# Changing a nanobody against Dictyostelium EF1B

The target is the guanine nucleotide exchange domain-containing protein of the Dictyostelium translation elongation factor EF1B beta/delta subunit.

Target sequence: MTGKISIVFRVSPLDEETDIKEVESKVRSITKEGLLWGDSKIEPVFGDIKLLKILAVIDSSVSVEDIEQEISDFDDLVQSVTCENMSLI

Starting nanobody, numbered sequentially rather than by an antibody scheme: QVQLVESGGGLVRTGGSLRLSCAASGSISSDAFIKWYRQAPGLQREWIATILNEEYQSYASSVEGRFTGSRENEETVYLYLNNLEPEDTAVYYCEVWDAFDDTSYWGQGTQVTVSS

This is the structural model for those sequences.
Amino acid sequence: MTGKISIVFRVSPLDEETDIKEVESKVRSITKEGLLWGDSKIEPVFGDIKLLKILAVIDSSVSVEDIEQEISDFDDLVQSVTCENMSLI
Amino acid sequence: QVQLVESGGGLVRTGGSLRLSCAASGSISSDAFIKWYRQAPGLQREWIATILNEEYQSYASSVEGRFTGSRENEETVYLYLNNLEPEDTAVYYCEVWDAFDDTSYWGQGTQVTVSS
Repeated sequence: MTGKISIVFRVSPLDEETDIKEVESKVRSITKEGLLWGDSKIEPVFGDIKLLKILAVIDSSVSVEDIEQEISDFDDLVQSVTCENMSLI
Repeated sequence: QVQLVESGGGLVRTGGSLRLSCAASGSISSDAFIKWYRQAPGLQREWIATILNEEYQSYASSVEGRFTGSRENEETVYLYLNNLEPEDTAVYYCEVWDAFDDTSYWGQGTQVTVSS
């Protein structure tokens, strides 16, 4: 049975002045066969610093590394991206 | 803590249908994955379905086309079992898994028995 993968991308904005809604919009603009974006949450990290967590469901054939690279390539909006809670579903 | 109770199981003849319910004591997040499993006597628990929303649902090949899951509301999820076969006899369980928190809740199970 070909499985799907649940993954939460944790995306840090470039700086405090970066609009986290713009970050989310750019991340959601990424399209790939076998990629479905789910809900997102905006979380305070410390003080006024906020980050984006966004759920993705991907086919097991889709490269997580490629998605991470596309997110990090938004150099004007994204400081970093990491993956959390990756699970076969 | 959310508590889950499955219900709707029972005795049914081959070819019959049942609707199982998974009822939560609180609100099930729209972000949570609803997973269904079953366990026949002497066997390991088998995954059979995962439901996130209308756009994502997946089923084990043994039940695809016959079983359909749905979210009724924030507290209740259904699994529709159609065209049942004796091999579907098992205790059925639901799990709610929140991918953001990596937390799971499980029910106690409901018995489904399919007679020839």

Every structure and every shift in binding described here is a computed prediction, unconfirmed by measurement.

## CDR3 and the far end of CDR2

Problem: Taking the starting nanobody as the reference, comment on whether F100A favours or disfavours binding.

Solution: It strongly disfavours predicted binding. The binder's Phe100, in CDR3, rests against the target's Val8, Ser40, Lys41, Lys53, Ile54 and Leu55, while its backbone hydrogen-bonds to Asn85. The alanine mutant has no reliable modelled pose. The ring probably anchors the loop on these hydrophobic groups and lysine stems, which a methyl group cannot cover.

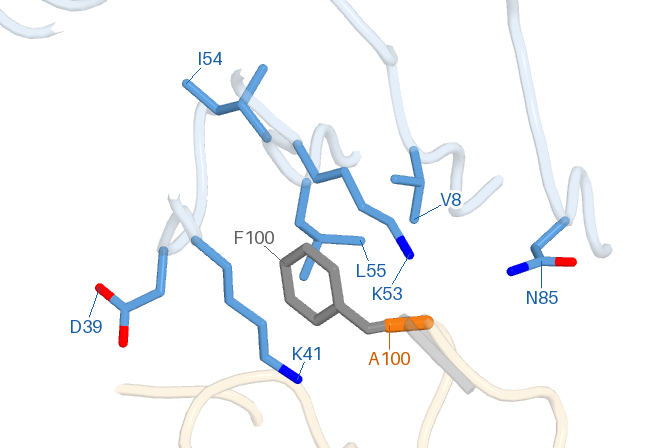
F100A beside the target's Val8, Lys41, Lys53 and Leu55, with the old side chain gray, the new one orange and target residues blue. Dashes in these pictures mark polar contacts in a single prediction; the discussion ignores those that don't recur across predictions.

Problem: If we introduce F100E+D102H, should we expect the binder to improve?

Solution: No, expect a steep decline. The mutant replaces both the ring and the binder's Asp102, which lies against the target's Asn85, and cannot be placed with confidence. Glutamate might seem suited to the target's nearby lysines, but burying a charge against valine and leucine is costly. The histidine's share is unknown.

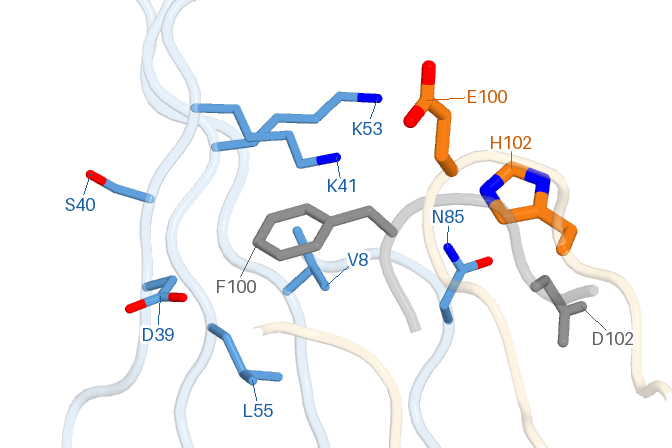
F100E+D102H, laid onto the earlier design's pose, near the target's Val8, Lys41, Lys53 and Asn85.

Problem: Is the S58E mutant worse at binding than the reference?

Solution: No, it is predicted to be about equivalent. In CDR2, Ser58 only grazes the target's Ile89. Glu58 reaches the target's Thr2 and Lys4, and the binder's framework Trp47 also meets Thr2. These added contacts bring no clear benefit, so the reference stays.

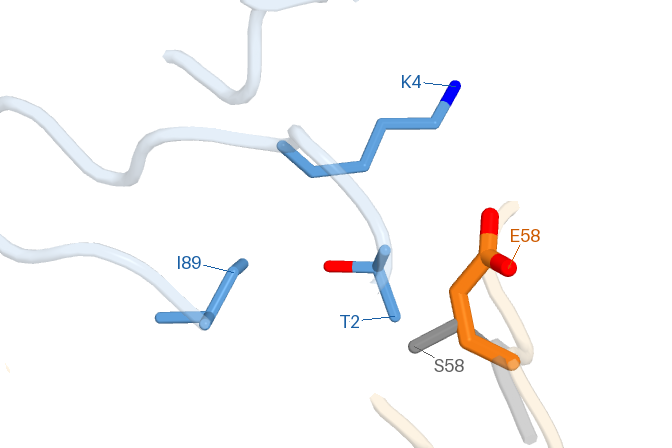
S58E with the target's Thr2, Lys4 and Ile89.

Problem: Does Y59M+F100Y favour or disfavour binding?

Solution: It disfavours binding in the prediction. The binder's Tyr59 has no stable contact to lose, whereas Phe100 has its broad patch around the target's Val8 and Leu55. No dependable pose emerges for the mutant. An added hydroxyl may fit that patch poorly, though Y59M could also disturb the nanobody itself.

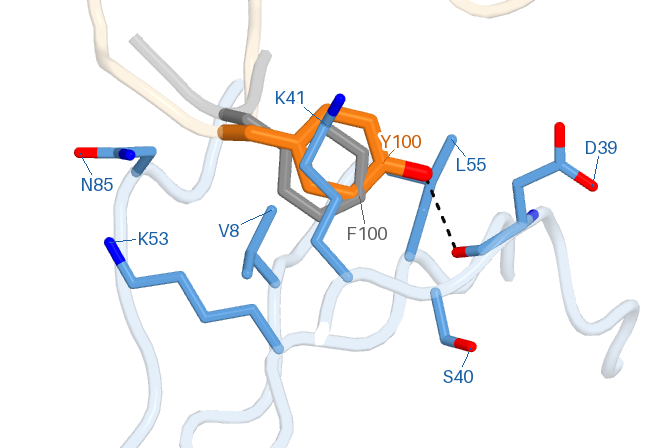
F100Y among the target's Val8, Asp39, Lys41, Lys53 and Leu55.

## CDR1 and CDR3

Problem: Should we expect W97Y+D101E to improve the binder?

Solution: Yes, an improvement is expected. In CDR3, Trp97 lies against the target's Ser6 and Ser87. Tyr97 gives up Ser6, keeps Ser87 and hydrogen-bonds to the backbone of Asn85. The binder's Asp101 brushes Asn85, while Glu101 makes no lasting contact.

Elsewhere, the binder's Lys35 and Thr50 gain hydrogen bonds to the backbone of the target's Leu88 and Ile89, respectively. Perhaps the smaller ring lets the target's C-terminal stretch settle closer, although neither change is tested alone. Both carry forward into the new reference.

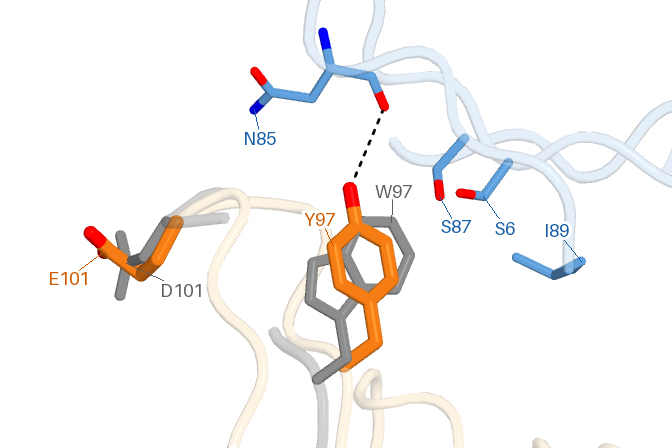
W97Y+D101E with the target's Ser6, Asn85, Ser87 and Ile89.

Problem: Is the F33D+Y97G mutant a poorer binder than the reference?

Solution: Yes, it is predicted to be far poorer. Phe33, in CDR1, covers the target's Ser6, Leu55, Val57 and Ile89, and the binder's Tyr97 holds Asn85 and Ser87. Without these rings, no convincing pose is found. Aspartate offers charge to a largely hydrophobic surface and glycine offers no side chain, so either could be responsible.

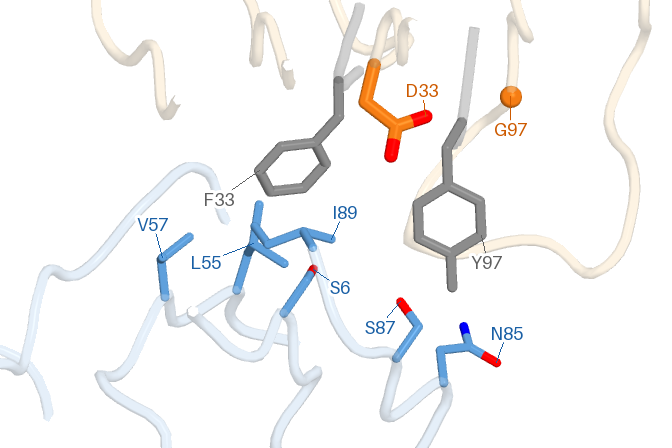
F33D+Y97G facing the target's Leu55, Val57, Asn85, Ser87 and Ile89.

Problem: Comment on how F33L+K35R affects binding.

Solution: It disfavours computed binding. Of the phenylalanine's partners, Leu33 retains only the target's Ser6. The binder's Lys35 bonds to the Leu88 backbone and leans on Ile89, but Arg35 merely skims Ser87.

The binder's Asp31 trades its salt bridge with the target's Lys41 for contacts with the Asp39 backbone and Leu55, and the binder's Leu52 meets Ile89. However, its Thr50 loses the bond to Ile89 and its Tyr97 leaves Ser87. Preserving hydrophobicity and charge seems insufficient here when shape changes.

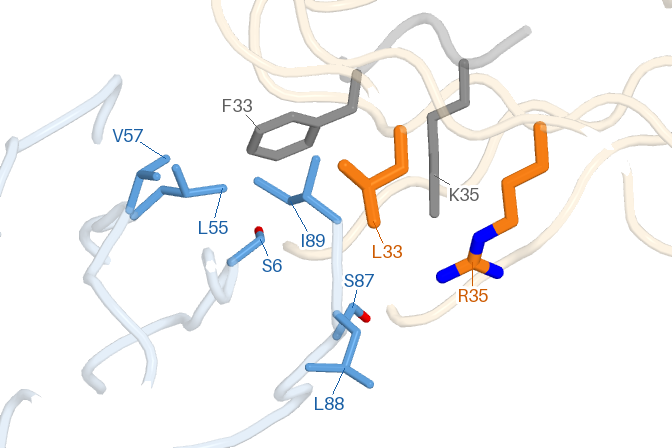
F33L+K35R with the target's Ser6, Leu55, Val57, Ser87, Leu88 and Ile89.

Problem: If we introduce S30Y+A99I, should we expect stronger binding?

Solution: No, expect it to be much weaker. The binder's Ser30 hydrogen-bonds to the target's Asp39, and the backbone of its Ala99 bonds to Asn85. The mutant yields no trustworthy pose. Both replacements are bulkier and may crowd these close contacts, but their effects cannot be separated.

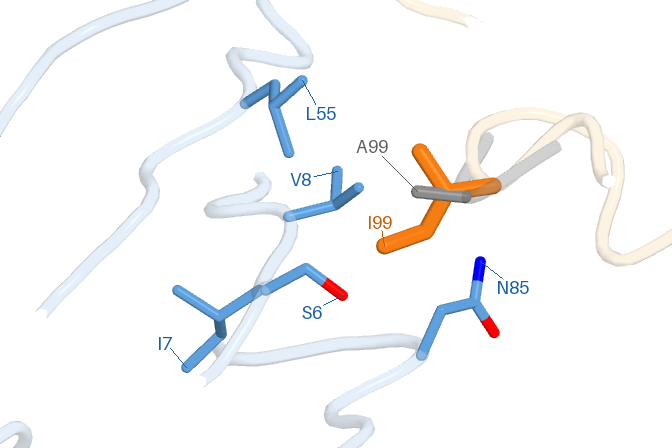
A99I beside the target's Ser6, Val8, Leu55 and Asn85.

Problem: Does the K35V+A99M mutant bind worse than the reference?

Solution: Yes, far worse by prediction, and its placement is uncertain. Valine cannot reproduce the side-chain bond from the binder's Lys35 to the target's Leu88 backbone. Methionine puts a long side chain where the binder's Ala99 bonds to Asn85, so limited room is again a possible explanation.

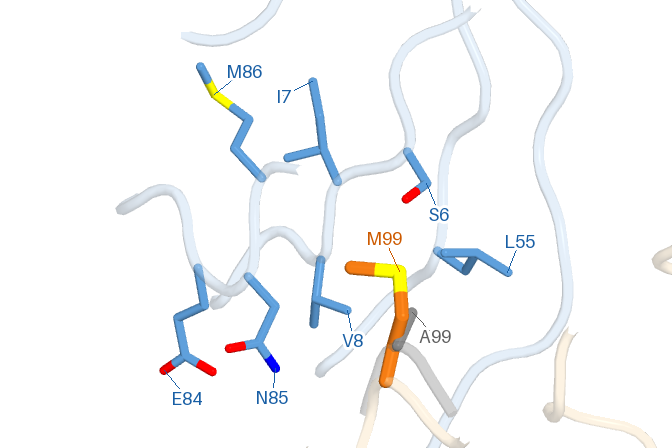
A99M near the target's Ser6, Val8, Leu55 and Asn85.

## In and around CDR2

Problem: On the current reference, does S58E favour or disfavour binding?

Solution: It favours predicted binding. Here the binder's Ser58 has no steady partner. Glu58 lies against the target's Thr2 and Lys4 and forms a salt bridge with Lys4, while the binder's Leu52 gains contact with Leu55.

The same change on the starting design forms no salt bridge and makes little difference. W97Y+D101E may have shifted the pose enough for the charges to pair. S58E joins the reference.

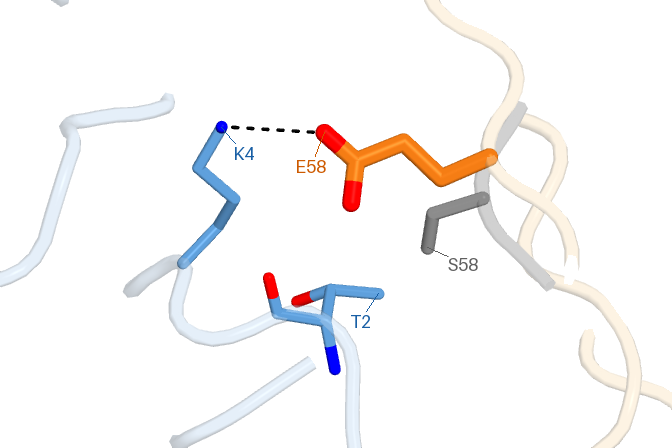
S58E with the target's Thr2 and Lys4.

Problem: Should we expect N53F to improve the binder?

Solution: No, expect a decline. Neither asparagine nor phenylalanine at this CDR2 position holds on to the target, yet the binder's Ser30 loses its hydrogen bond to the target's Asp39. The effect is presumably indirect, perhaps through altered packing within the nanobody's loops.

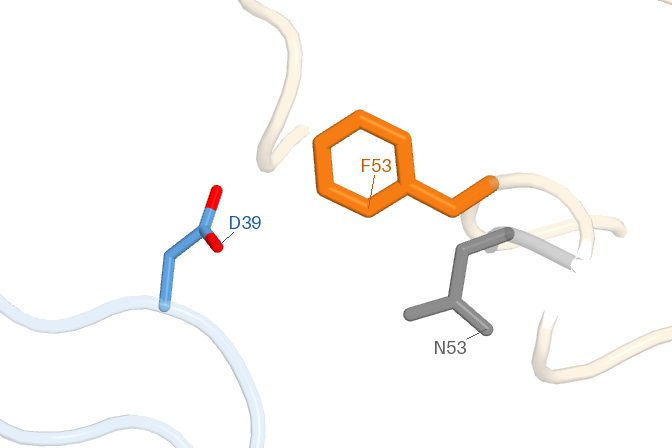
N53F and the target's Asp39.

Problem: Is the S29E+N53F mutant worse at binding than the reference?

Solution: Yes, it is modelled as worse. Neither position 29, in CDR1, nor position 53 engages the target before or after. The losses fall elsewhere: the binder's Leu52 leaves the target's Leu55, and its Phe100 leaves Ile54. Glutamate does not rescue N53F, and the contacts do not reveal how the disturbance spreads.

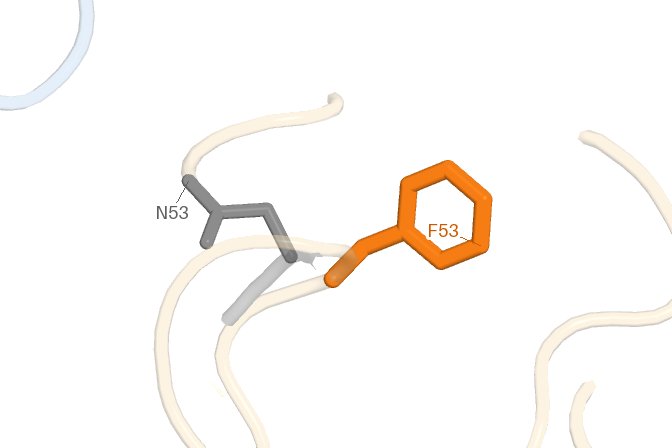
N53F, with no target residue close enough to be drawn.

## Across the three loops

Problem: Comment on whether D31S+A99P helps or hinders binding.

Solution: It is predicted to help. The binder's Asp31 forms a salt bridge with the target's Lys41 but also sits against the like-charged Asp39. Ser31 gives up the bridge and replaces that repulsion with a hydrogen bond to Asp39.

The binder's Pro99 keeps the backbone bond to the target's Asn85 and adds contact with Leu55, although its Phe100 slips off Ile54. Proline's compact ring may fit where isoleucine and methionine would crowd, and may stiffen CDR3. The credit belongs to the pair, which enters the reference.

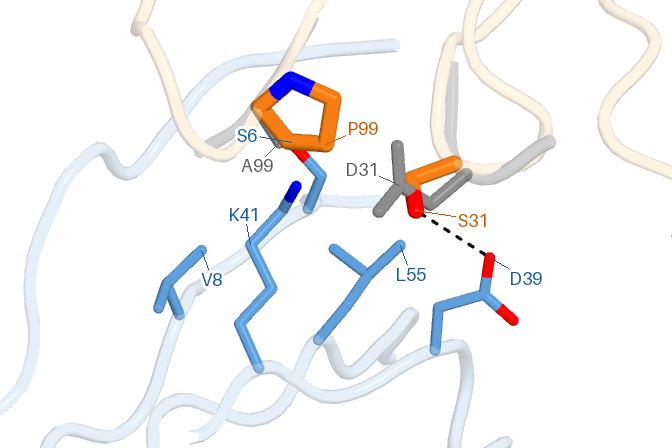
D31S+A99P with the target's Val8, Asp39, Lys41 and Leu55.

Problem: If we introduce K35V alone, should we expect an improvement?

Solution: No, a decline is expected. The binder's Lys35 bonds to the target's Leu88 backbone and rests on Ile89, whereas Val35 keeps neither contact. Taken with the arginine mutant, this suggests that the site needs lysine's particular combination of reach and a compact hydrogen-bonding tip.

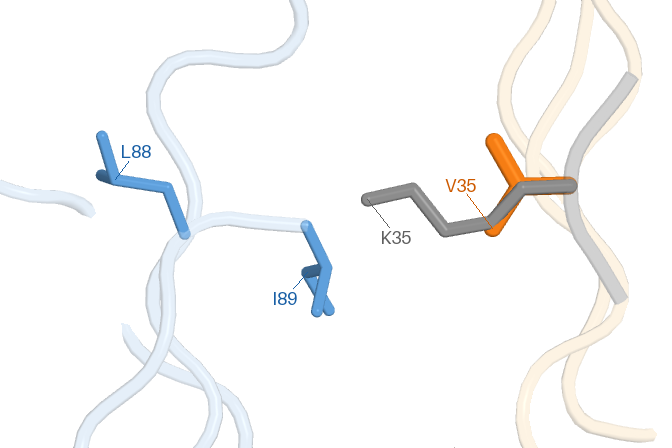
K35V opposite the target's Leu88 and Ile89.

Problem: Is the L52V+F100Y mutant a weaker binder than the reference?

Solution: Yes, it is predicted to be much weaker. The binder's Leu52 lightly touches the target's Leu55 and Val57, and Val52 is similarly marginal at Val57 and Ile89. Tyr100 keeps much of the phenylalanine's packing and adds hydrogen bonds to the backbone of the target's Asp39 and Leu55, but no longer packs against Asp39 or Ser40.

Meanwhile, the binder's Ser31 loses its packing with the target's Asp39, its Phe33 leaves Val57, and its Glu58 loses the Lys4 salt bridge. Accommodating the hydroxyl may displace the whole interface, though L52V could contribute.

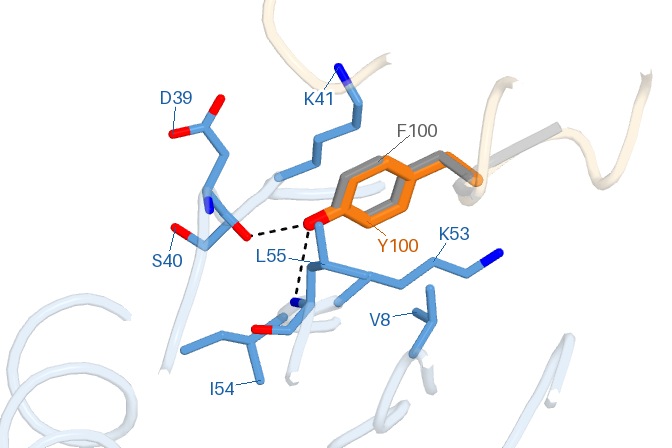
F100Y with the target's Val8, Asp39, Ser40, Lys41, Lys53 and Leu55.

Problem: Does N53F+E55G favour or disfavour binding?

Solution: It disfavours modelled binding. Position 53 again has no stable partner, and Gly55 loses the faint contact of the binder's Glu55 with the target's Leu36. The binder's Tyr56 comes away from Leu36 and Val57, and its Lys35 no longer rests on Ile89. Glycine may loosen CDR2, but N53F is already unfavourable alone.

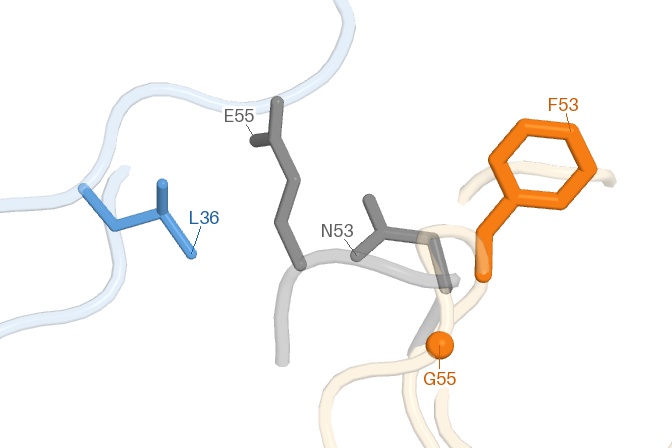
N53F+E55G near the target's Leu36.

## What this target wants from a binder

The best design carries D31S+S58E+W97Y+A99P+D101E. Its interface is modelled with confidence, and it is predicted to bind far better than the starting nanobody.

Final sequence: QVQLVESGGGLVRTGGSLRLSCAASGSISSSAFIKWYRQAPGLQREWIATILNEEYQEYASSVEGRFTGSRENEETVYLYLNNLEPEDTAVYYCEVYDPFEDTSYWGQGTQVTVSS

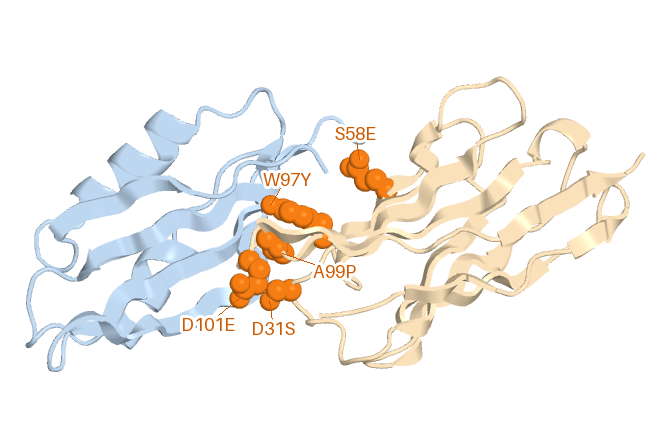
The whole final complex, with the target pale blue, the binder pale orange and the side chains that differ from the start as orange spheres.

The predictions favour an aromatic core: the binder's Phe100 over the target's Val8, Leu55 and lysine stems, and its Phe33 over Leu55, Val57 and Ile89. The binder's Tyr56, never changed, extends this cover to Lys4 and Leu36.

Around the core, they favour well-fitted polar contacts. The binder's Lys35, Thr50 and Tyr97 bond to the target's C-terminal backbone, as does the main chain of its compact Pro99. Small, uncharged serines at binder positions 30 and 31 suit the target's Asp39, and glutamate at 58 suits Lys4 when the pose permits a salt bridge.

They disfavour shortening the binder's Lys35, putting phenylalanine at 53, and replacing Phe100 with alanine. On the weaker evidence of paired changes, also avoid charge or a hydroxyl at binder position 100, smaller or charged residues at 33, arginine at 35, and bulk at 30 or 99.